How do you cover a protein surface where greasy side chains sit right beside charged ones? This site on a bacterial DUF1330 domain-containing protein spreads both kinds across helix, strand and loop, so a binder has to bury the first without stranding the second away from water.

Target sequence: MSKIYQVVTYLEINDDAALARYAELAGPAISAAGGRFISRGLPVGTQELGQITRTVIIEWDDLDTAKQGFSSPAYKKALSLLGNSAKRDIRYLEAIGHA

Starting nanobody: EVQLVESGGGLVQAGGSLRLFCAASGFILEYYLMAWLRQAPGKRREWVADIVTENTANYADSVKDRFTISRDNAKNTVSLQMNSLKPEDTAIYFCARMAFGVAYNDPDLNVRYAYWGQGTQVTVSS

A model of the two together, with the target as the first chain:
């Protein structure tokens, strides 16, 4: 089965403190559900329309595992802290070379 | 409220050193690219340096190898170590935070940086 890469880019941050509280709970919830953080932070380089905004890459075994993780009680608790504190573009891609 | 307060400026002899500090409040520093800009008398504001992560920084050619930008995300501070100062470095120095929705290399600094402080004066005598 193909690994899945979840790519999260932040388009707006409206409440940094709320985002930080979300992140404190979301990280462990994602890891417990089987998500593996590949990279997280500001891009160290950009080209063309690229912007230096918080970006996260998470690896999952498959899309169903990711969906179950987002439905977990632990993640839902984290999500309640996020509220409207940020706008995010979240995309899921299949890995190349199904190893 | 986003606030940026610069300090550490002053009068220094050519060849000397100064360290500038920027105290940030109202936001989490780690989430943003931070920069130092400067404006010399009668000149347009120019970009001096920026810092993306503690390990990734960029410098204008005129200050490369003389200036070092750093950040302390835990203390919400950015600093600029300025060595081998020249009279040409005389300017008001501003700490700035990059705006969302703008390309990194946008030539209009007022578009690129949405927030900056009141500045701190650096005067280098010959």
């Amino acid at each position: 089965m193909s690994k899945i890469y979840q790519v999260v880019t932040y388009l707006e941050i409206n409440d940094d403190a709320a985002l930080a509280r979300y992140a404190e709970l979301a990280g462990p919830a994602i890891s417990a559900a089987g998500g593996r953080f590949i990279s997280r932070g500001l891009p160290v380089g950009t080209q063309e329309l690229g912007q230096i905004t918080r970006t996260v890459i998470i690896e999952w075994d498959d899309l169903d595992t990711a969906k179950q993780g987002f439905s977990s009680p632990a993640y839902k608790k984290a999500l309640s802290l996020l509220g409207n504190s940020a706008k995010r573009d979240i995309r899921y891609l299949e890995a190349i070379g199904h190893a | 409220e986003v606030q940026l307060v610069e300090s550490g400026g002053g009068l220094v002899q050519a060849g000397g050193s100064l360290r500038l500090f920027c105290a940030a409040s109202g936001f989490i520093l780690e989430y943003y690219l931070m920069a130092w800009l400067r404006q010399a008398p009668g000149k347009r504001r120019e970009w001096v340096a920026d810092i993306v992560t503690e390990n990734t920084a960029n410098y204008a050619d005129s200050v490369k190898d003389r200036f070092t930008i750093s950040r302390d995300n835990a203390k919400n501070t950015v600093s600029l170590q300025m060595n081998s100062l020249k009279p040409e470095d005389t300017a008001i120095y501003f700490c700035a935070r990059m705006a969302f929705g703008v390309a990194y290399n946008d030539p209009d600094l007022n578009v690129r940086y949405a927030y900056w402080g009141q500045g701190t004066q650096v005067t280098v005598s010959s």

Every structure and outcome here comes from a prediction model, so real binding may differ. Numbering is sequential along each chain, with no antibody scheme applied.

Of the nanobody's binding loops, CDR1 starts out around the target's Asp16 and Leu19, CDR2 by its Leu42 and Val44, and CDR3 between its Leu11–Ile13 strand and Gln51–Thr53 loop. Each step changes the template, meaning the best nanobody so far.

## Step 1: Position 101

Q: What does glutamate in place of Gly101 do in CDR3?

A: Predicted binding is essentially unchanged, and the template stays. The backbone hydrogen bond to target Gln51 survives, and the binder's Ala103 and Tyr104 gain contacts. However, the new carboxylate lies near target Glu12, and repulsion may cancel those gains.

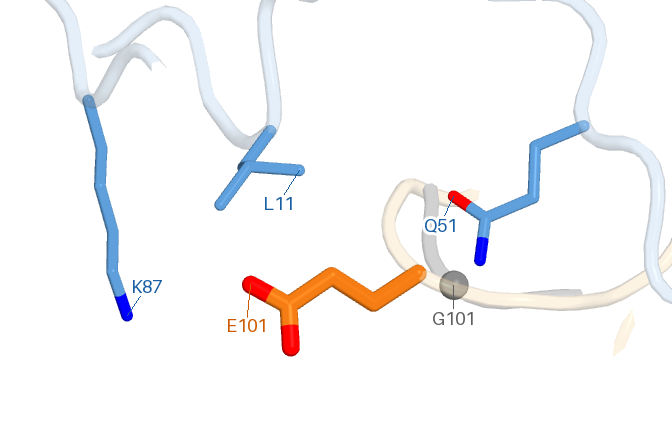
Glutamate in place of Gly101, with the old side chain gray, the new one orange, and target Leu11, Gln51 and Lys87 blue. Dashes in these pictures mark polar contacts in a single prediction; some don't hold up in repeat predictions, and the text doesn't count them.

## Step 2: Positions 32 and 56

Q: How about lysine in place of Tyr32 and valine in place of Thr56?

A: Predicted affinity falls sharply. In the template, Tyr32 hydrogen-bonds to target Asp16 and Thr56 rests against target Val44. The variant cannot be placed reliably, so neither change can be singled out.

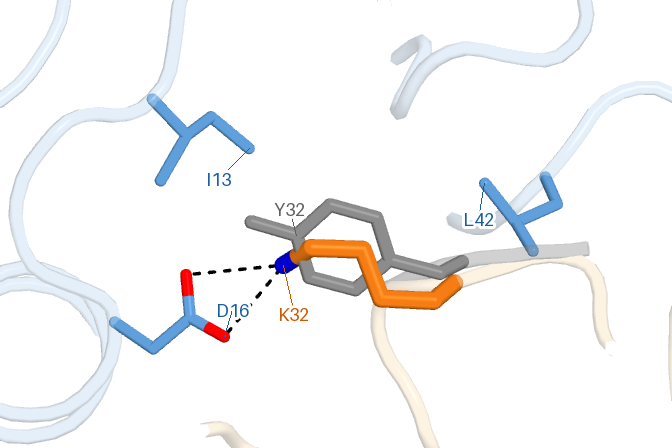
Lysine in place of Tyr32, with target Ile13, Asp16 and Leu42.

## Step 3: Position 103

Q: What happens with proline in place of Ala103 in CDR3?

A: Predicted binding is improved, and this becomes the template. Alanine only grazed target Glu48 and Gly50, whereas proline sits against target Leu49. The binder's Tyr104 also gains contact with target Thr46 and a backbone-to-backbone hydrogen bond with target Gly50. These gains echo step 1 without the added charge, and proline's rigid ring may help hold the loop in position.

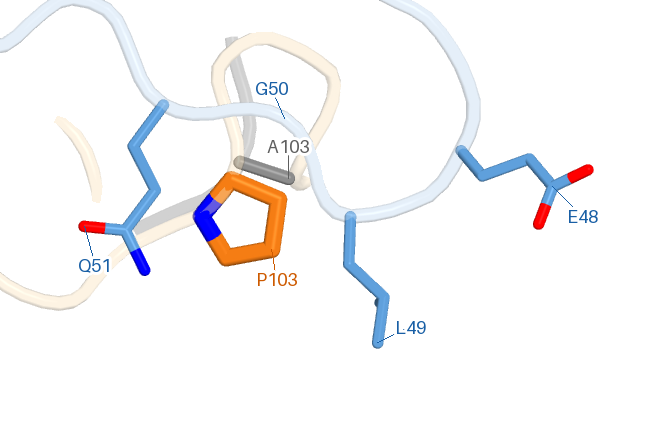
Proline in place of Ala103, with target Glu48, Leu49, Gly50 and Gln51.

## Step 4: Position 31

Q: And glycine in place of Tyr31 in CDR1?

A: The modelled interaction gets much weaker. Tyrosine spans the target's Ile13, Asp16, Leu19 and Arg54, a mixed patch suited to a ring with a polar tip. Glycine has no side chain to fill that space, which may be why no dependable binding geometry emerges.

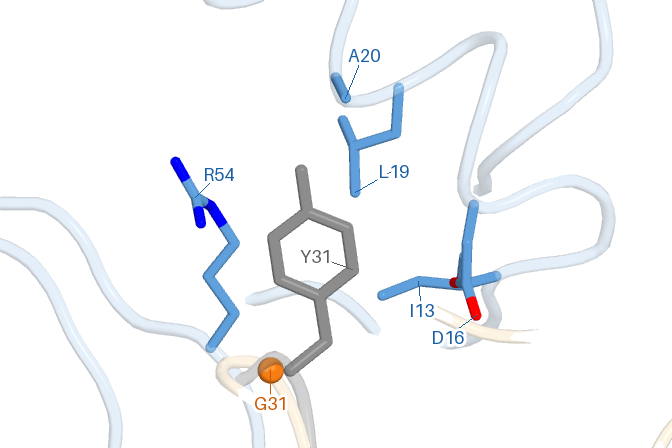
Glycine in place of Tyr31, with target Ile13, Asp16, Leu19 and Arg54.

## Step 5: Positions 56 and 100

Q: What comes of tyrosine in place of Thr56 and methionine in place of Phe100?

A: Predicted affinity rises, and both changes carry forward. Tyr56 keeps the contact with target Val44. Met100 retains the target's Leu11, Glu12, Ile13 and Thr53 and also reaches its Tyr10, though binder Val52 loses touch with target Ile52. A flexible, nonpolar chain may follow the strand better than a rigid ring, but either change could account for the gain.

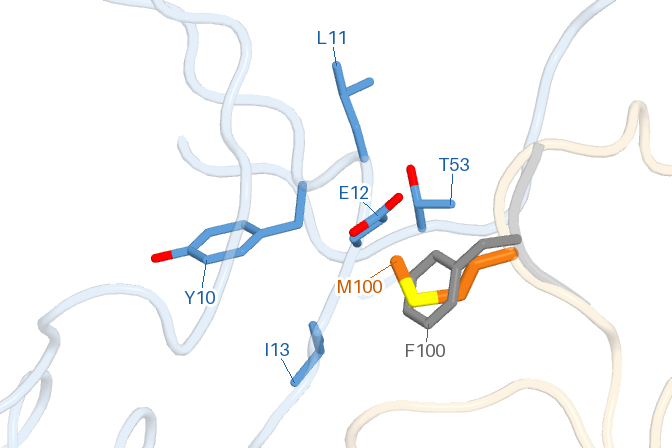
Methionine in place of Phe100, with target Tyr10 through Ile13 and Thr53.

## Step 6: Positions 31, 52 and 100

Q: What about phenylalanine in place of Tyr31, phenylalanine in place of Val52 and serine in place of Met100?

A: This is a far poorer predicted binder. Phe31 keeps tyrosine's neighbours, Phe52 trades target Leu42 for target Ile52, and Ser100 makes no lasting contact. Losing the strand contacts or Leu42 could each contribute.

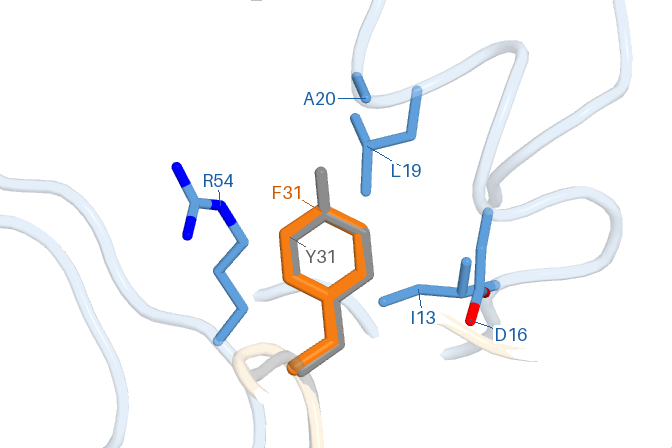
Phenylalanine in place of Tyr31, with target Ile13, Asp16, Leu19 and Arg54.

## Step 7: Positions 28 and 52

Q: How do threonine in place of Ile28 and leucine in place of Val52 fare?

A: Predicted binding is greatly reduced. Thr28 preserves both the packing and the backbone hydrogen bond with target Asp16. Leu52 keeps the target's Val44 but shifts from its Leu42 to its Ile52, as phenylalanine did. That suggests extra bulk fits poorly here, although Thr28 may share the cost.

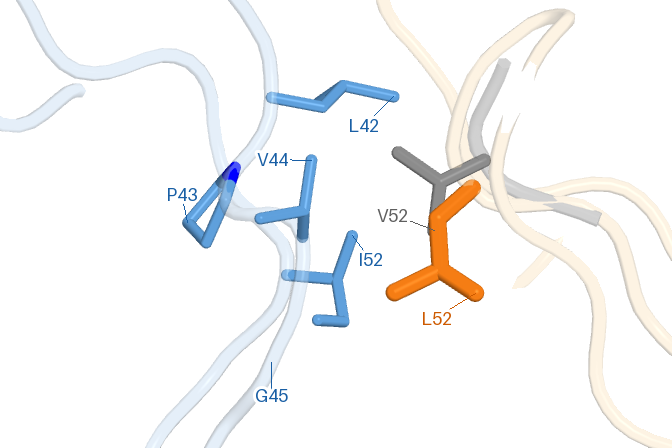
Leucine in place of Val52, with target Leu42, Val44 and Ile52.

## Step 8: Positions 27, 31 and 33

Q: What if CDR1 carries tyrosine in place of Phe27, glycine in place of Tyr31 and aspartate in place of Leu33?

A: Predicted affinity drops steeply, and the nanobody's placement becomes uncertain. Gly31 was already damaging alone. Asp33 also puts a charge where leucine met the target's nonpolar Ile52, probably an added penalty, while Phe27 had only a glancing contact with target Asp16 to lose.

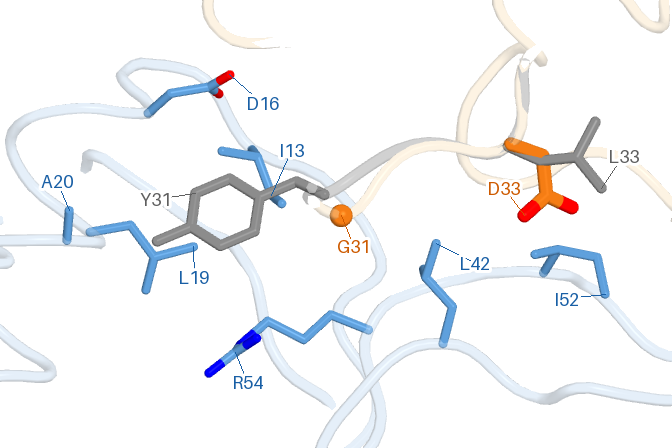
Glycine in place of Tyr31 and aspartate in place of Leu33, overlaid on the template's pose, with target Ile13, Leu19, Ile52 and Arg54.

## Step 9: Positions 31, 52 and 104

Q: What follows from tryptophan in place of Tyr31, methionine in place of Val52 and leucine in place of Tyr104?

A: The modelled interaction gets weaker. Trp31 holds the target's Leu19 and Arg54 but gives up its Ile13 and Asp16. Met52 exchanges the target's Leu42 for its Ile52. Leu104 loses target Thr46 and the hydrogen bond to target Gly50, and binder Pro103 comes away from target Leu49. Any of these could contribute.

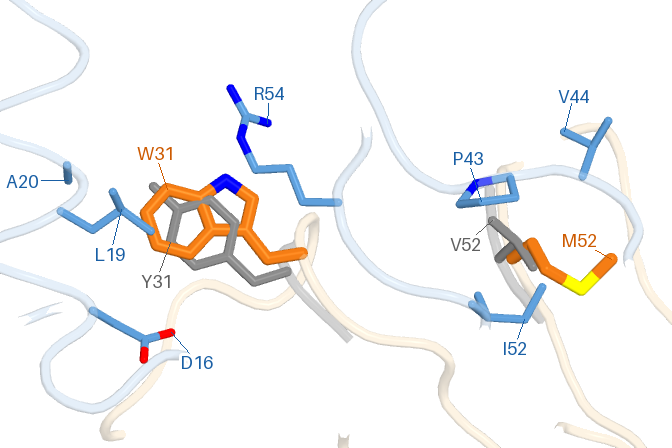
Tryptophan in place of Tyr31 and methionine in place of Val52, with target Leu19, Val44, Ile52 and Arg54.

## Step 10: Positions 100 and 104

Q: How does CDR3 respond to asparagine in place of Met100 and leucine in place of Tyr104?

A: The result is a much poorer predicted binder. The shorter, polar Asn100 only skims target Ile13, and Leu104 hardly reaches target Thr46 and Ile52. Again the bond to target Gly50 disappears and binder Pro103 leaves target Leu49, hinting that Tyr104's ring supports this stretch of CDR3.

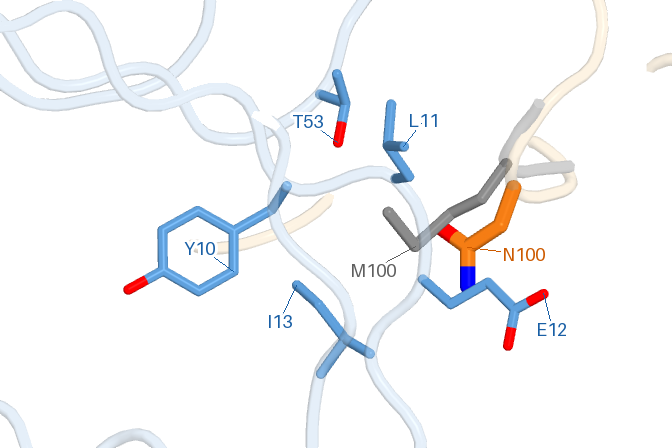
Asparagine in place of Met100, with target Tyr10 through Ile13 and Thr53.

## Step 11: Positions 28, 31 and 104

Q: What is the effect of arginine in place of Ile28, proline in place of Tyr31 and histidine in place of Tyr104?

A: Predicted binding is severely reduced. Arginine could in principle pair with target Asp16, but there is no trustworthy structure to show it. Removing both well-seated tyrosines is a plausible cause.

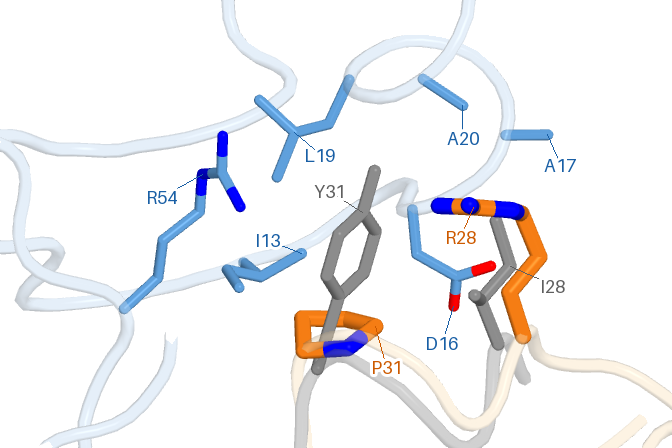
Proline in place of Tyr31 and arginine in place of Ile28, with target Ile13, Asp16, Leu19 and Arg54.

## Step 12: Positions 27, 55 and 106

Q: What about isoleucine in place of Phe27, glycine in place of Asn55 and leucine in place of Asp106?

A: The modelled interaction gets stronger, and all three join the template. Ile27 just brushes target Asp16, as phenylalanine did, and the other two positions have no persistent target contact before or after. Their contacts do not explain the gain.

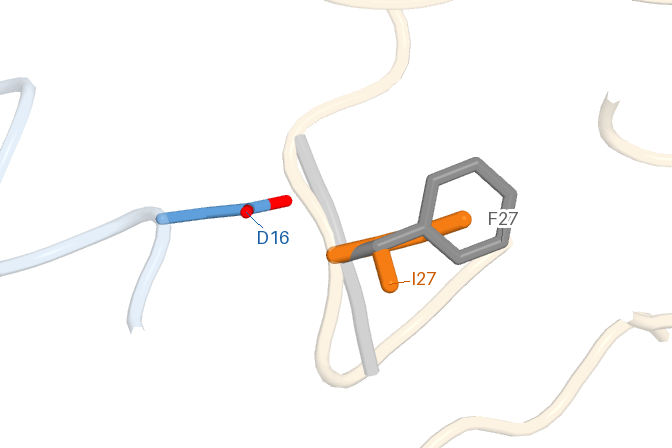
Isoleucine in place of Phe27, with target Asp16.

## Step 13: Positions 56 and 100

Q: What happens with threonine in place of Tyr56 and glutamate in place of Met100?

A: Predicted affinity falls a long way, leaving no reliable model of the complex. Threonine was compatible with a defined interface earlier, so suspicion leans toward Glu100. It would put a negative charge where methionine lay against target Glu12 and Ile13.

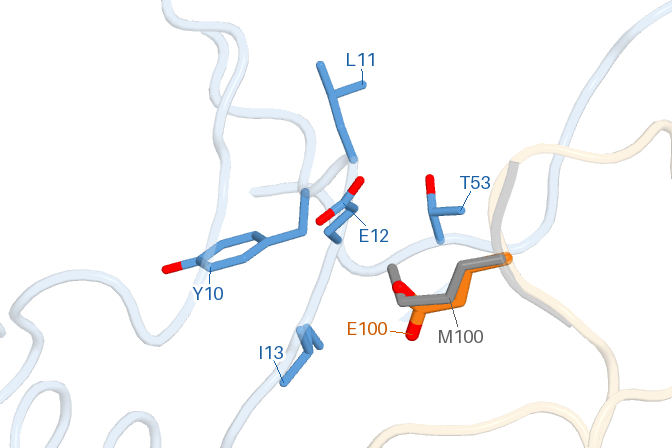
Glutamate in place of Met100, overlaid on the template's pose, with target Tyr10 through Ile13 and Thr53.

## Step 14: Position 52

Q: What does alanine in place of Val52 do in CDR2?

A: It makes a far poorer predicted binder. Alanine still meets target Leu42, while binder Tyr32 loses its packing against target Asp16. Valine's branches may support neighbouring side chains, but the contacts alone do not explain so large a drop.

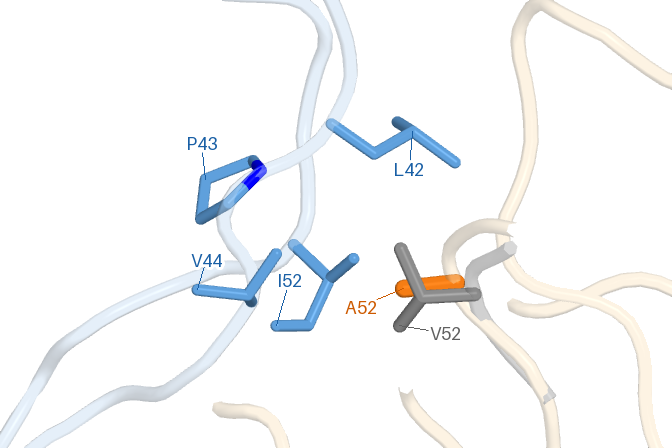
Alanine in place of Val52, with target Leu42, Pro43, Val44 and Ile52.

## Step 15: Position 31

Q: How about threonine in place of Tyr31?

A: Predicted binding is reduced. In this template, tyrosine covers its usual patch and also hydrogen-bonds to the backbone of target Ala20. Threonine makes only faint contact with target Ile13, Asp16 and Leu42, and binder Met100 loses target Thr53. A hydroxyl apparently cannot substitute for the ring's reach.

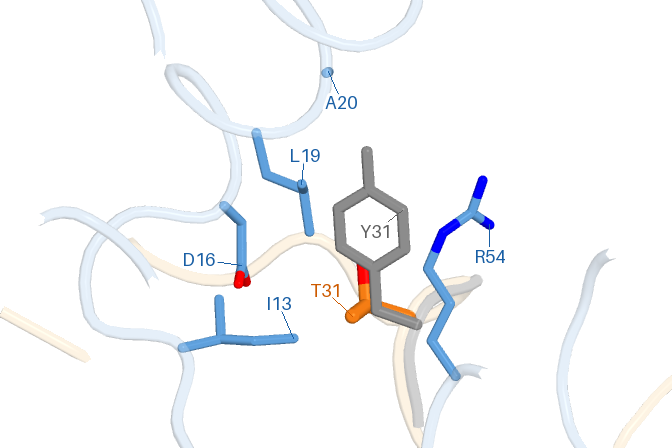
Threonine in place of Tyr31, with target Ile13, Asp16, Leu19, Ala20 and Arg54.

## Step 16: Positions 100, 102 and 103

Q: What comes of asparagine in place of Met100, leucine in place of Val102 and tryptophan in place of Pro103?

A: The modelled interaction weakens greatly, with no clear binding arrangement. Val102 scarcely met target Gln51, so the likelier causes are losing methionine along the target strand and proline against target Leu49.

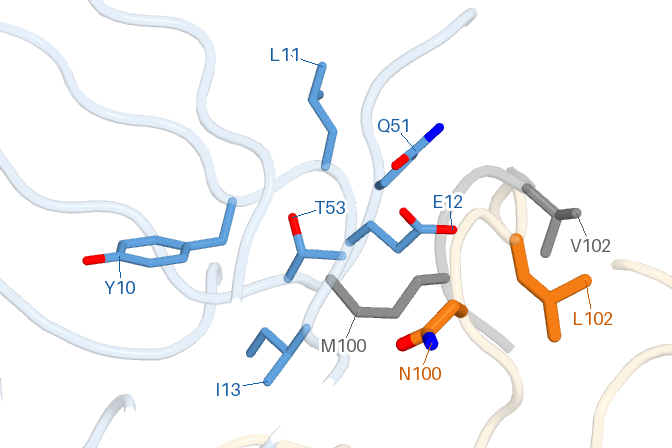
Asparagine in place of Met100 and leucine in place of Val102, with target Tyr10 through Ile13, Gln51 and Thr53.

## What the predictions favor

The best design is the template from step 12, a far better predicted binder than the start. It carries Pro103, Tyr56, Met100, Ile27, Gly55 and Leu106, and its interface is modelled with confidence.

Final sequence: EVQLVESGGGLVQAGGSLRLFCAASGIILEYYLMAWLRQAPGKRREWVADIVTEGYANYADSVKDRFTISRDNAKNTVSLQMNSLKPEDTAIYFCARMAMGVPYNLPDLNVRYAYWGQGTQVTVSS

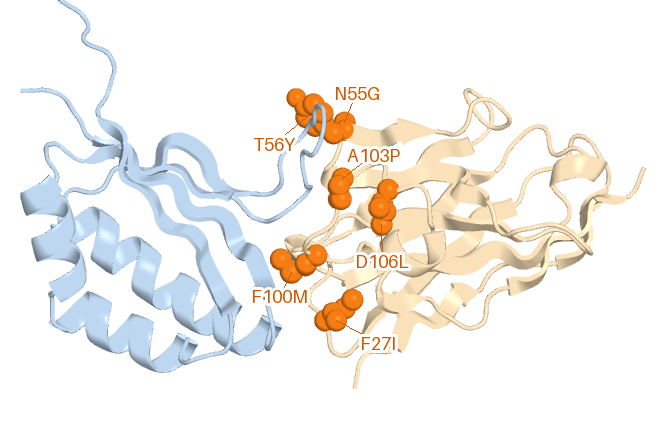
The final complex, with the target pale blue, the binder pale orange and side chains that differ from the start as orange spheres.

In CDR1, the predictions favor tyrosine at 31, bridging the target's Ile13, Asp16, Leu19 and Arg54 and hydrogen-bonding to its Ala20 backbone. The binder's Ile28 backbone and Tyr32 supply hydrogen bonds to target Asp16, while its nonpolar Leu33, together with Met98 of CDR3, covers target Ile52.

In CDR2, they favor compact, branched valine at 52 against target Leu42. Alanine does poorly, as does every combination tried with a larger residue there. Binder Tyr56 covers target Val44, though its own contribution is never isolated.

In CDR3, they favor a large nonpolar side chain such as methionine at 100 along the target strand, proline at 103 against target Leu49, and tyrosine at 104 against target Thr46 and Ile52, with its backbone bonded to target Gly50.

For predicted binding, avoid small residues at binder positions 31 and 52. On the less direct evidence of combined changes, also avoid short polar or acidic residues at 100, charges at 32 and 33, and replacing the tyrosine at 104.